Scientist: What surface does the binder cover on this Roadblock/LAMTOR2 domain-containing protein from an Omnitrophica bacterium?

Colleague: A partly hydrophobic patch of helices and strands, including a glycine-rich strand edge, with charged residues around the rim.

Scientist: Here is the target: MDENLTPTEIFYKMRNQALNLEPEDIGVHPSKDLKHVYGILMEIGHPDGVVTLIVLADGTVSLYYENGGGLIGAGGEAEVHKAAEEFLKVVEGHHRHFQEAHVGKLPEDGQVLFYVLTYRRGILTGEASETKLGDKTHGLTEVFFAGHNVISELRRIEEFREAE

And the starting binder, a 91-residue minibinder: MSVLEKKIRIVLKQIVEMALKALAKGNSKFRYLVDQLLTKKKVALDIDLSKYVNNPDALIEDIVDQYLEKMGSDSISEEEVEELEDIAKKV

Here is the predicted structure of the unmutated complex.
């Protein structure tokens, strides 16, 4: 059957694959540094669409845009790897700041939404305005900054490769 | 283009075609095998589906070109071809 998917539909499918990911699919197990967490999605709402960062305990890192753009395979770049490793450790240390919620929601403009993949508690979530996270007035501020450090390293790769 | 480069290009095209078909069917975990390969090889791919709407052949060629450019000809070997062929078989 021939199915024509729009770039946005592909974004939703790739996002849903991450949300349904099980630890055995990527060969990870609880470790000393990551006892509870095997992945995180950090999603940022903008007027022109959602940006989703995905960081997994197998070292993979990807960034997807709702309009169908993306960067995959960057987790092997040294500075990306370092930032991603730190991000997962920060998420692990804050795992109690997240709660069970209905999965599938996308952030509105100005909101940041987290989905945390855990070995024993399923998918946990947290949501806050980007402004409160940036002003350091939220319990998830450290998680946000660690995730943003990953995005910053990914941006350097995209800018280098988009030399027009 | 060397014989090994031609072989790798053929296998990469198969992998990308399979990944796009799997994605279209709402399947599956094949993409994470590809992500892990790219991570291991330190190959970051910039993919823009909106740029190649209704032109999957151009998208496939773009992805393959990016991979080969980042790998370089001095990293092309029979081991690389075999590894890629093994991944293609898992779909």
């Amino acid at each position: 059957m021939d199915e024509n998917l729009t770039p946005t539909e592909i974004f939703y499918k790739m996002r849903n694959q991450a949300l349904n990911l099980e630890p055995e699919d990527i060969g990870v197990h609880p470790s000393k540094d990551l006892k509870h967490v095997y992945g995180i999605l950090m999603e940022i709402g903008h007027p022109d669409g959602v940006v989703t960062l995905i960081v997994l305990a197998d070292g993979t890192v990807s960034l997807y845009y709702e309009n169908g753009g993306g960067l995959i395979g960057a987790g092997g770049e040294a500075e990306v790897h370092k930032a991603a490793e730190e991000f997962l450790k920060v998420v692990e240390g804050h795992h109690r700041h997240f709660q069970e919620a209905h999965v599938g929601k996308l952030p509105e403009d100005g909101q940041v939404l987290f989905y945390v993949l855990t070995y024993r508690r399923g998918i946990l979530t947290g949501e806050a305005s980007e402004t409160k996270l940036g002003d350091k007035t939220h319990g998830l501020t450290e998680v946000f900054f660690a995730g943003h450090n990953v995005i910053s390293e990914l941006r350097r790769i995209e800018e280098f490769r988009e030399a027009e | 283009m060397s014989v090994l480069e031609k072989k790798i290009r053929i296998v990469l095209k198969q992998i990308v075609e399979m990944a796009l078909k799997a994605l279209a069917k709402g399947n599956s975990k094949f993409r994470y095998l590809v992500d892990q390969l790219l991570t291991k090889k330190k190959v970051a791919l910039d993919i823009d589906l909106s740029k190649y709407v209704n032109n999957p052949d151009a998208l496939i060629e773009d992805i393959v070109d990016q991979y080969l450019e980042k790998m370089g000809s001095d990293s092309i070997s029979e081991e690389e071809v075999e590894e890629l062929e093994d991944i293609a078989k898992k779909v």

Colleague: All structures and outcomes here are model predictions, so experiments could differ. Each variant mutates the binder and is compared with the parent sequence, the best design so far.

Scientist: Does Leu23→Gly with Leu45→Tyr improve recognition of the target?

Colleague: No, predicted recognition is far worse, and no reliable binding pose emerges. Leu23, in the first helix, originally rests against the target's Ile10, Lys13 and Met14, while Leu45 pairs its backbone with target Ile72. Lost packing or added bulk could be responsible.

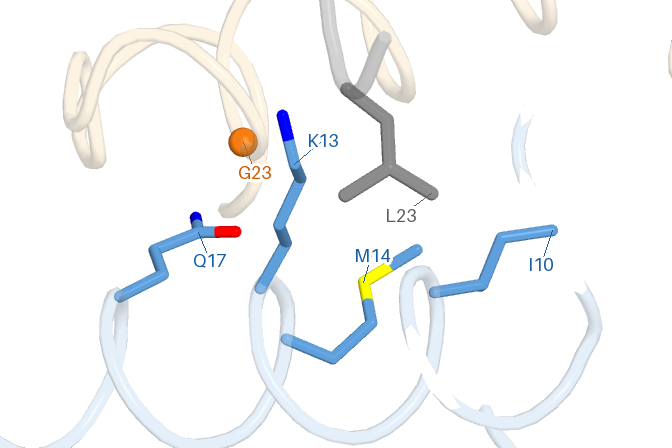
Leu23→Gly near target Ile10, Lys13 and Met14, with the old side chain gray, the new residue orange and the target's residues blue. Here and below, any dashes link polar atoms that lie close in one sampled model; the text counts only contacts that most of the models share.

Scientist: Does Val43→Ala undermine what the parent sequence does well?

Colleague: Yes, severely: the prediction no longer settles on a complex. This loop valine only grazes target Ile72 and Gly73, so its contacts don't explain the loss.

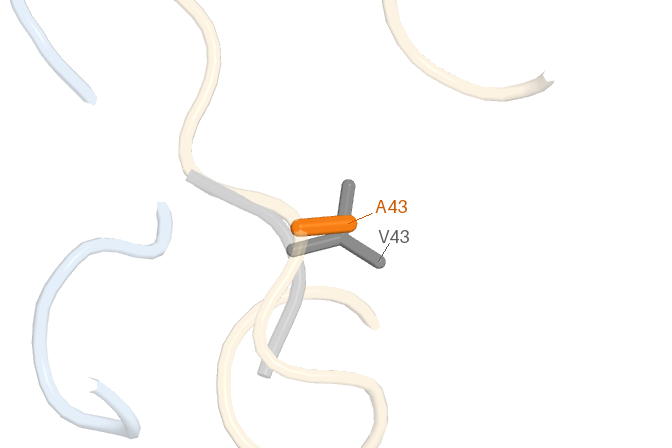
Val43→Ala, with no target residue close enough to be drawn.

Scientist: How would you describe the impact of Asp46→Lys with Lys70→Arg?

Colleague: Positive, most likely, and both carry forward. On the binder's strand, Asp46 sits near the target's similarly charged Glu158, whereas lysine forms a salt bridge with target Glu162. In the fourth helix, Arg70 adds packing against target Arg161, though their charges still oppose the approach. Either mutation could contribute.

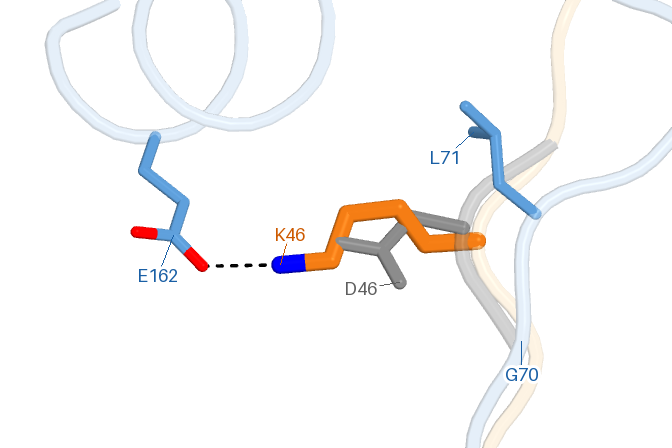
Asp46→Lys near target Gly70, Leu71 and Glu162.

Scientist: Does Val43→Phe with Ala44→Leu reduce binding?

Colleague: Yes, predicted binding falls sharply, leaving no dependable pose. In the parent sequence, Ala44 nestles against target Ala74 and hydrogen-bonds through its backbone to target Arg161. Two larger side chains may overcrowd this loop.

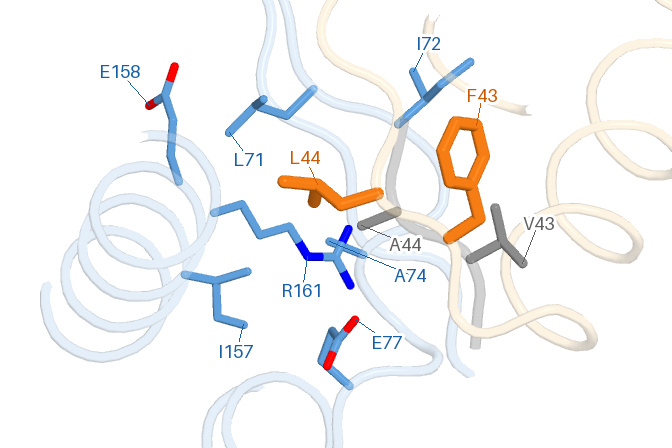
Val43→Phe and Ala44→Leu near target Ile72, Ala74 and Arg161.

Scientist: Do Tyr32→Phe and Arg70→Lys together improve recognition?

Colleague: Yes, modelled recognition improves, and both are kept. Tyr32, in the second helix, touches target Leu21, Ile26 and Leu56; phenylalanine adds Gln17 and Ala18. Shedding the hydroxyl plausibly suits this largely nonpolar pocket. Nearby, binder Arg31 gains hydrogen bonds to target Met14 and Gln17. The restored Lys70 makes the same contacts as arginine, though neither mutation is isolated.

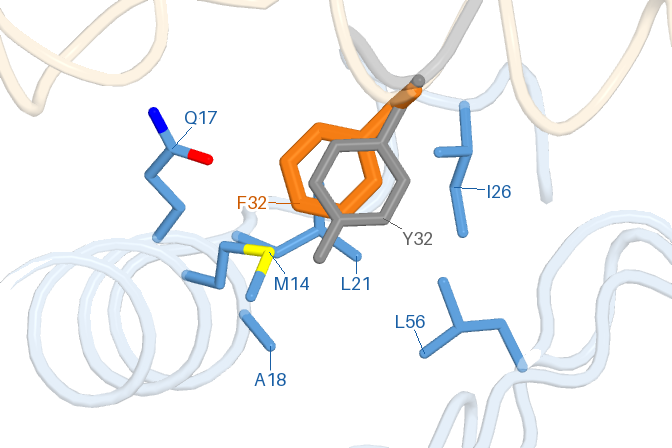
Tyr32→Phe among target Gln17, Ala18, Leu21, Ile26 and Leu56.

Scientist: Does Ser28→Gly with Asp35→Glu undermine the parent sequence?

Colleague: No, it keeps pace in the predictions, and the parent sequence stays. Both lie in the second helix. Position 28 just brushes target Gln17 either way, while the longer Glu35 trades contact with target Thr60 for a hydrogen bond to Tyr64, apparently an even exchange.

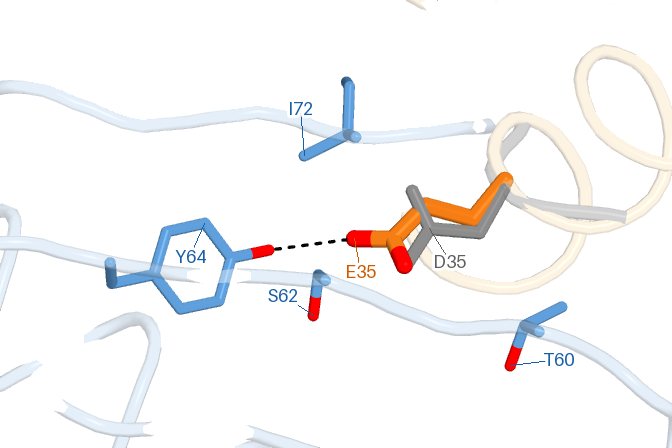
Asp35→Glu near target Thr60 and Tyr64.

Scientist: What is the impact of Gln36→Lys with Lys70→Arg?

Colleague: Negative, most likely. From the second helix, Gln36 hydrogen-bonds to target Asp58 and the backbone of Ile26, and lies against Asp58 and Thr60. Lysine retains only the Ile26 bond. Position 70's contacts are unchanged.

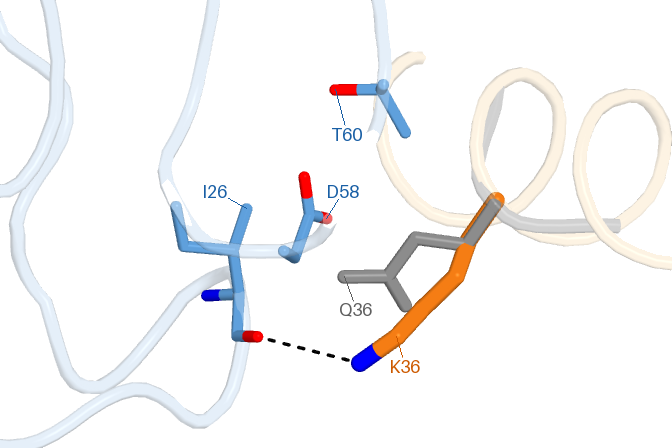
Gln36→Lys near target Ile26, Asp58 and Thr60.

Scientist: Does Gln36→Lys alone reduce binding?

Colleague: Yes, it lowers predicted binding without Arg70. Here lysine forms a salt bridge with target Asp58 but loses the Ile26 bond and the packing. Glutamine's amide seems to serve several partners better than lysine does.

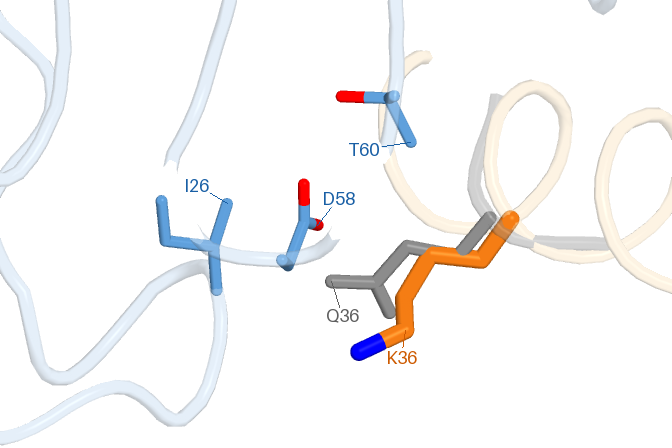
Gln36→Lys beside target Ile26, Asp58 and Thr60.

Scientist: Does Lys46→Asp with Pro56→Ala improve recognition?

Colleague: No, computed recognition worsens. Aspartate gives up the salt bridge to target Glu162 and again faces Glu158, which suggests charge matters here. Position 56 has no consistent target contact either way, but replacing proline could affect the fourth helix.

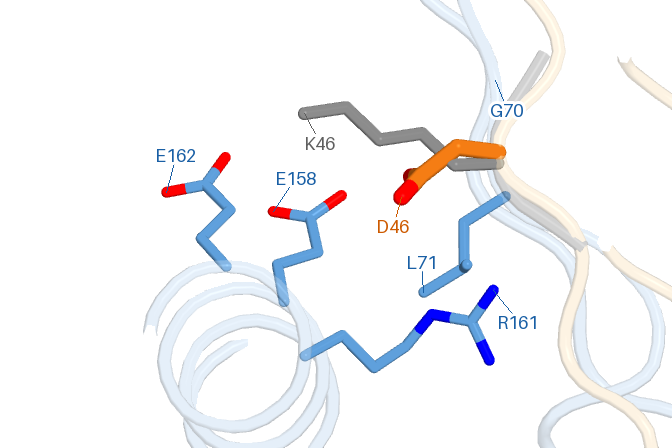
Lys46→Asp near target Glu158, Arg161 and Glu162.

Scientist: Does Ala44→Gly undermine the parent sequence?

Colleague: Yes, the predicted loss is large. The backbone bond to target Arg161 survives, but contact with Ala74 disappears, and binder Leu49 leaves target Pro7. Alanine's methyl group probably both fills space and steadies the loop.

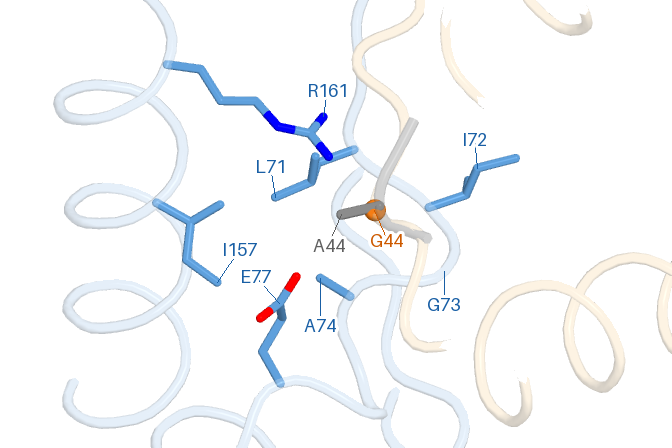
Ala44→Gly near target Ala74 and Arg161.

Scientist: How would you describe the impact of Thr39→Val?

Colleague: Strongly negative, most likely. Both residues meet target Gly75 from the second helix, so that contact doesn't explain it. Elsewhere, binder Arg31 and Gln36 lose packing against target Met14 and Asp58, respectively. Perhaps threonine's hydroxyl helps seat the helix.

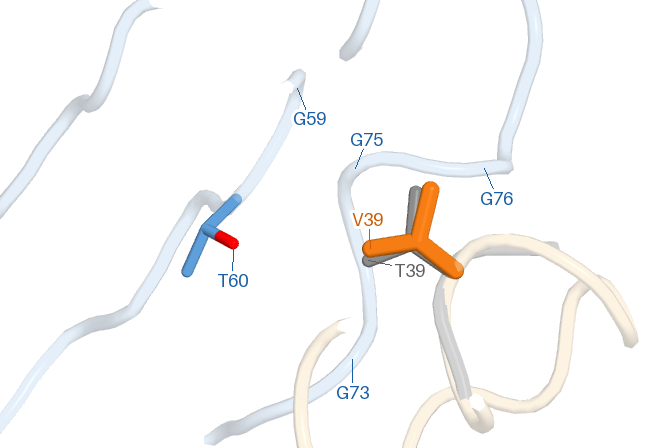
Thr39→Val near target Thr60, Gly75 and Gly76.

Scientist: Does Asp35→Glu with Glu69→Gly reduce binding?

Colleague: No, predicted binding holds, and the parent sequence stays. Glu35 again swaps target Thr60 for Tyr64. Gly69 removes a negative charge in the fourth helix near target Glu164, with no net benefit in this pairing.

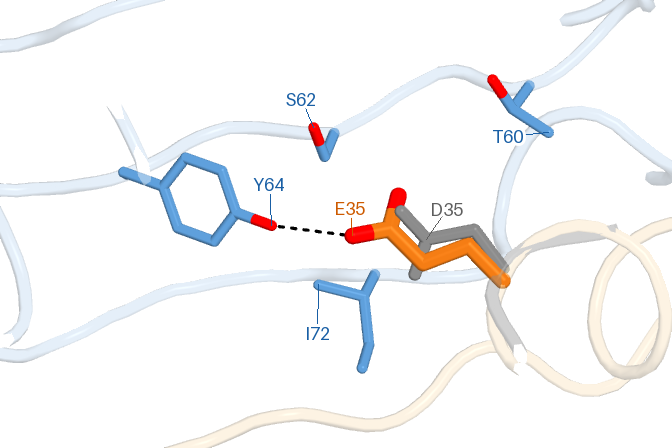
Asp35→Glu beside target Thr60, Ser62 and Tyr64.

Scientist: Does Ala44→Thr improve recognition?

Colleague: No, modelled recognition is about the same, so alanine remains. Threonine preserves the contacts with target Ala74 and Arg161 and adds a hydrogen bond to Glu77. That bond may merely repay the cost of drawing polar groups out of water.

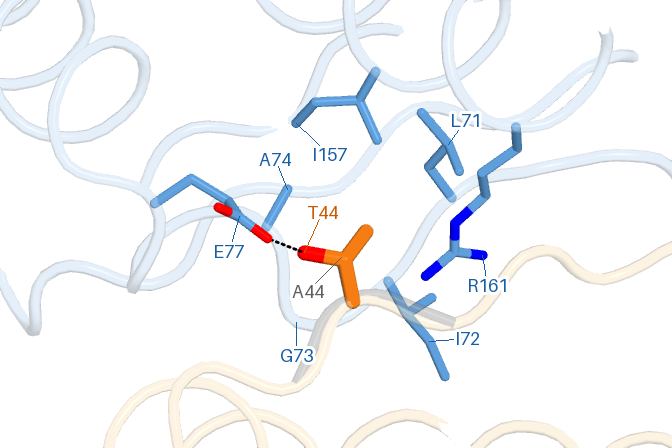
Ala44→Thr near target Ala74, Glu77 and Arg161.

Scientist: Does combining Gln36→Lys and Ala44→Gly undermine the parent sequence?

Colleague: Yes, predicted binding is far poorer, with no convincing placement on the target. Each mutation hurts alone, and together they presumably weaken the hold on both target Asp58 and Ala74.

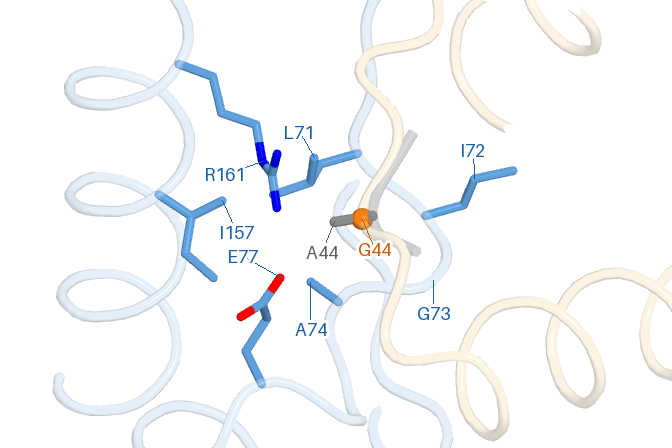
Ala44→Gly beside target Ala74, Glu77 and Arg161.

Scientist: What is the impact of Ala19→Tyr?

Colleague: Positive, most likely, and this becomes the parent sequence. Alanine makes no lasting target contact, but tyrosine reaches from the first helix to target Ile72, a hydrophobic partner that suits its ring. The helix seems to resettle: binder Ala22 and Leu23 gain backbone hydrogen bonds to target Gln17, while Leu23 leaves Ile10.

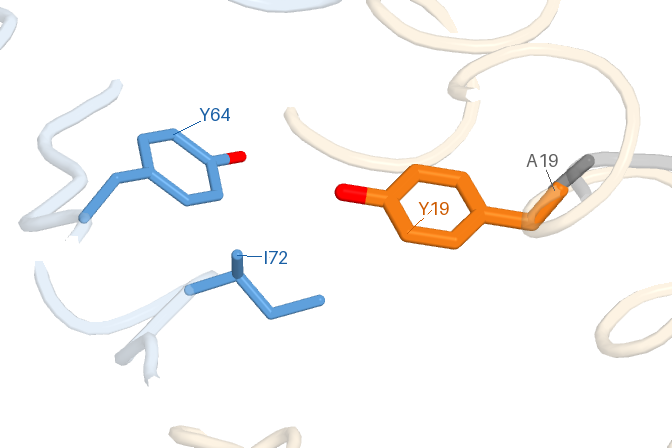
Ala19→Tyr near target Tyr64 and Ile72.

Scientist: Does Ile47→Arg reduce binding?

Colleague: Yes, predicted binding drops, so isoleucine stays. The strand's backbone bond to target Gly70 persists, but the side chain abandons Gly70 and Ile72 for Met14 and Tyr64. Arginine finds no salt bridge there, so its charge is probably poorly accommodated.

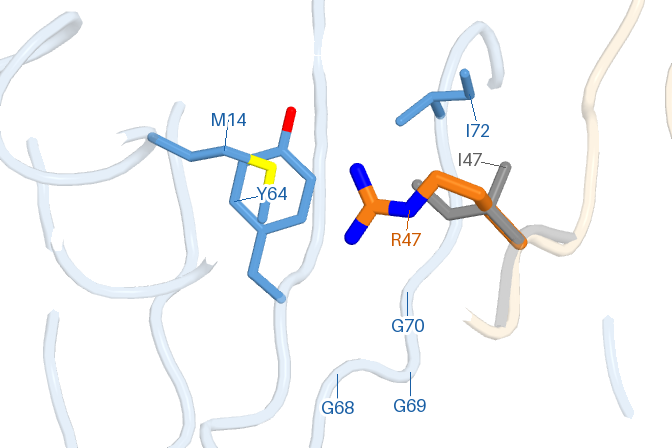
Ile47→Arg near target Met14, Tyr64, Gly70 and Ile72.

Scientist: Which design comes out best overall?

Colleague: The one carrying Ala19→Tyr, Tyr32→Phe and Asp46→Lys, predicted to bind far better than the starting binder: MSVLEKKIRIVLKQIVEMYLKALAKGNSKFRFLVDQLLTKKKVALKIDLSKYVNNPDALIEDIVDQYLEKMGSDSISEEEVEELEDIAKKV

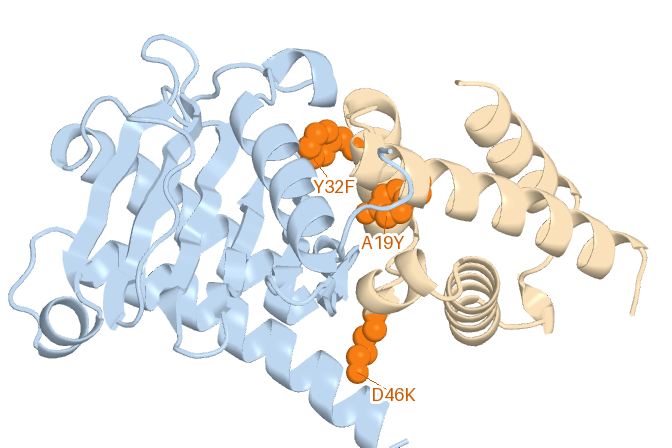
The final complex, with the target pale blue, the binder pale orange and side chains that differ from the start as orange spheres.

Scientist: So what does this target want from a binder?

Colleague: The predictions favor a strand, through binder residues 45 and 47, paired with the backbone of target Ile72 and Gly70. Hydrophobic side chains reinforce it, with binder Tyr19 and Ile47 covering Ile72. They also favor phenylalanine at 32 for the pocket around target Leu21, Ile26 and Leu56, glutamine at 36 for target Ile26 and Asp58, and probably a positive charge at 46 facing target Glu162.

In the binder's loop and just before it, they favor keeping Thr39, Val43 and a small side chain at 44, either alanine or threonine. Position 35 tolerates either acidic residue. They argue against glycine at 44, lysine at 36, arginine at 47, and enlarging 43 and 44 together.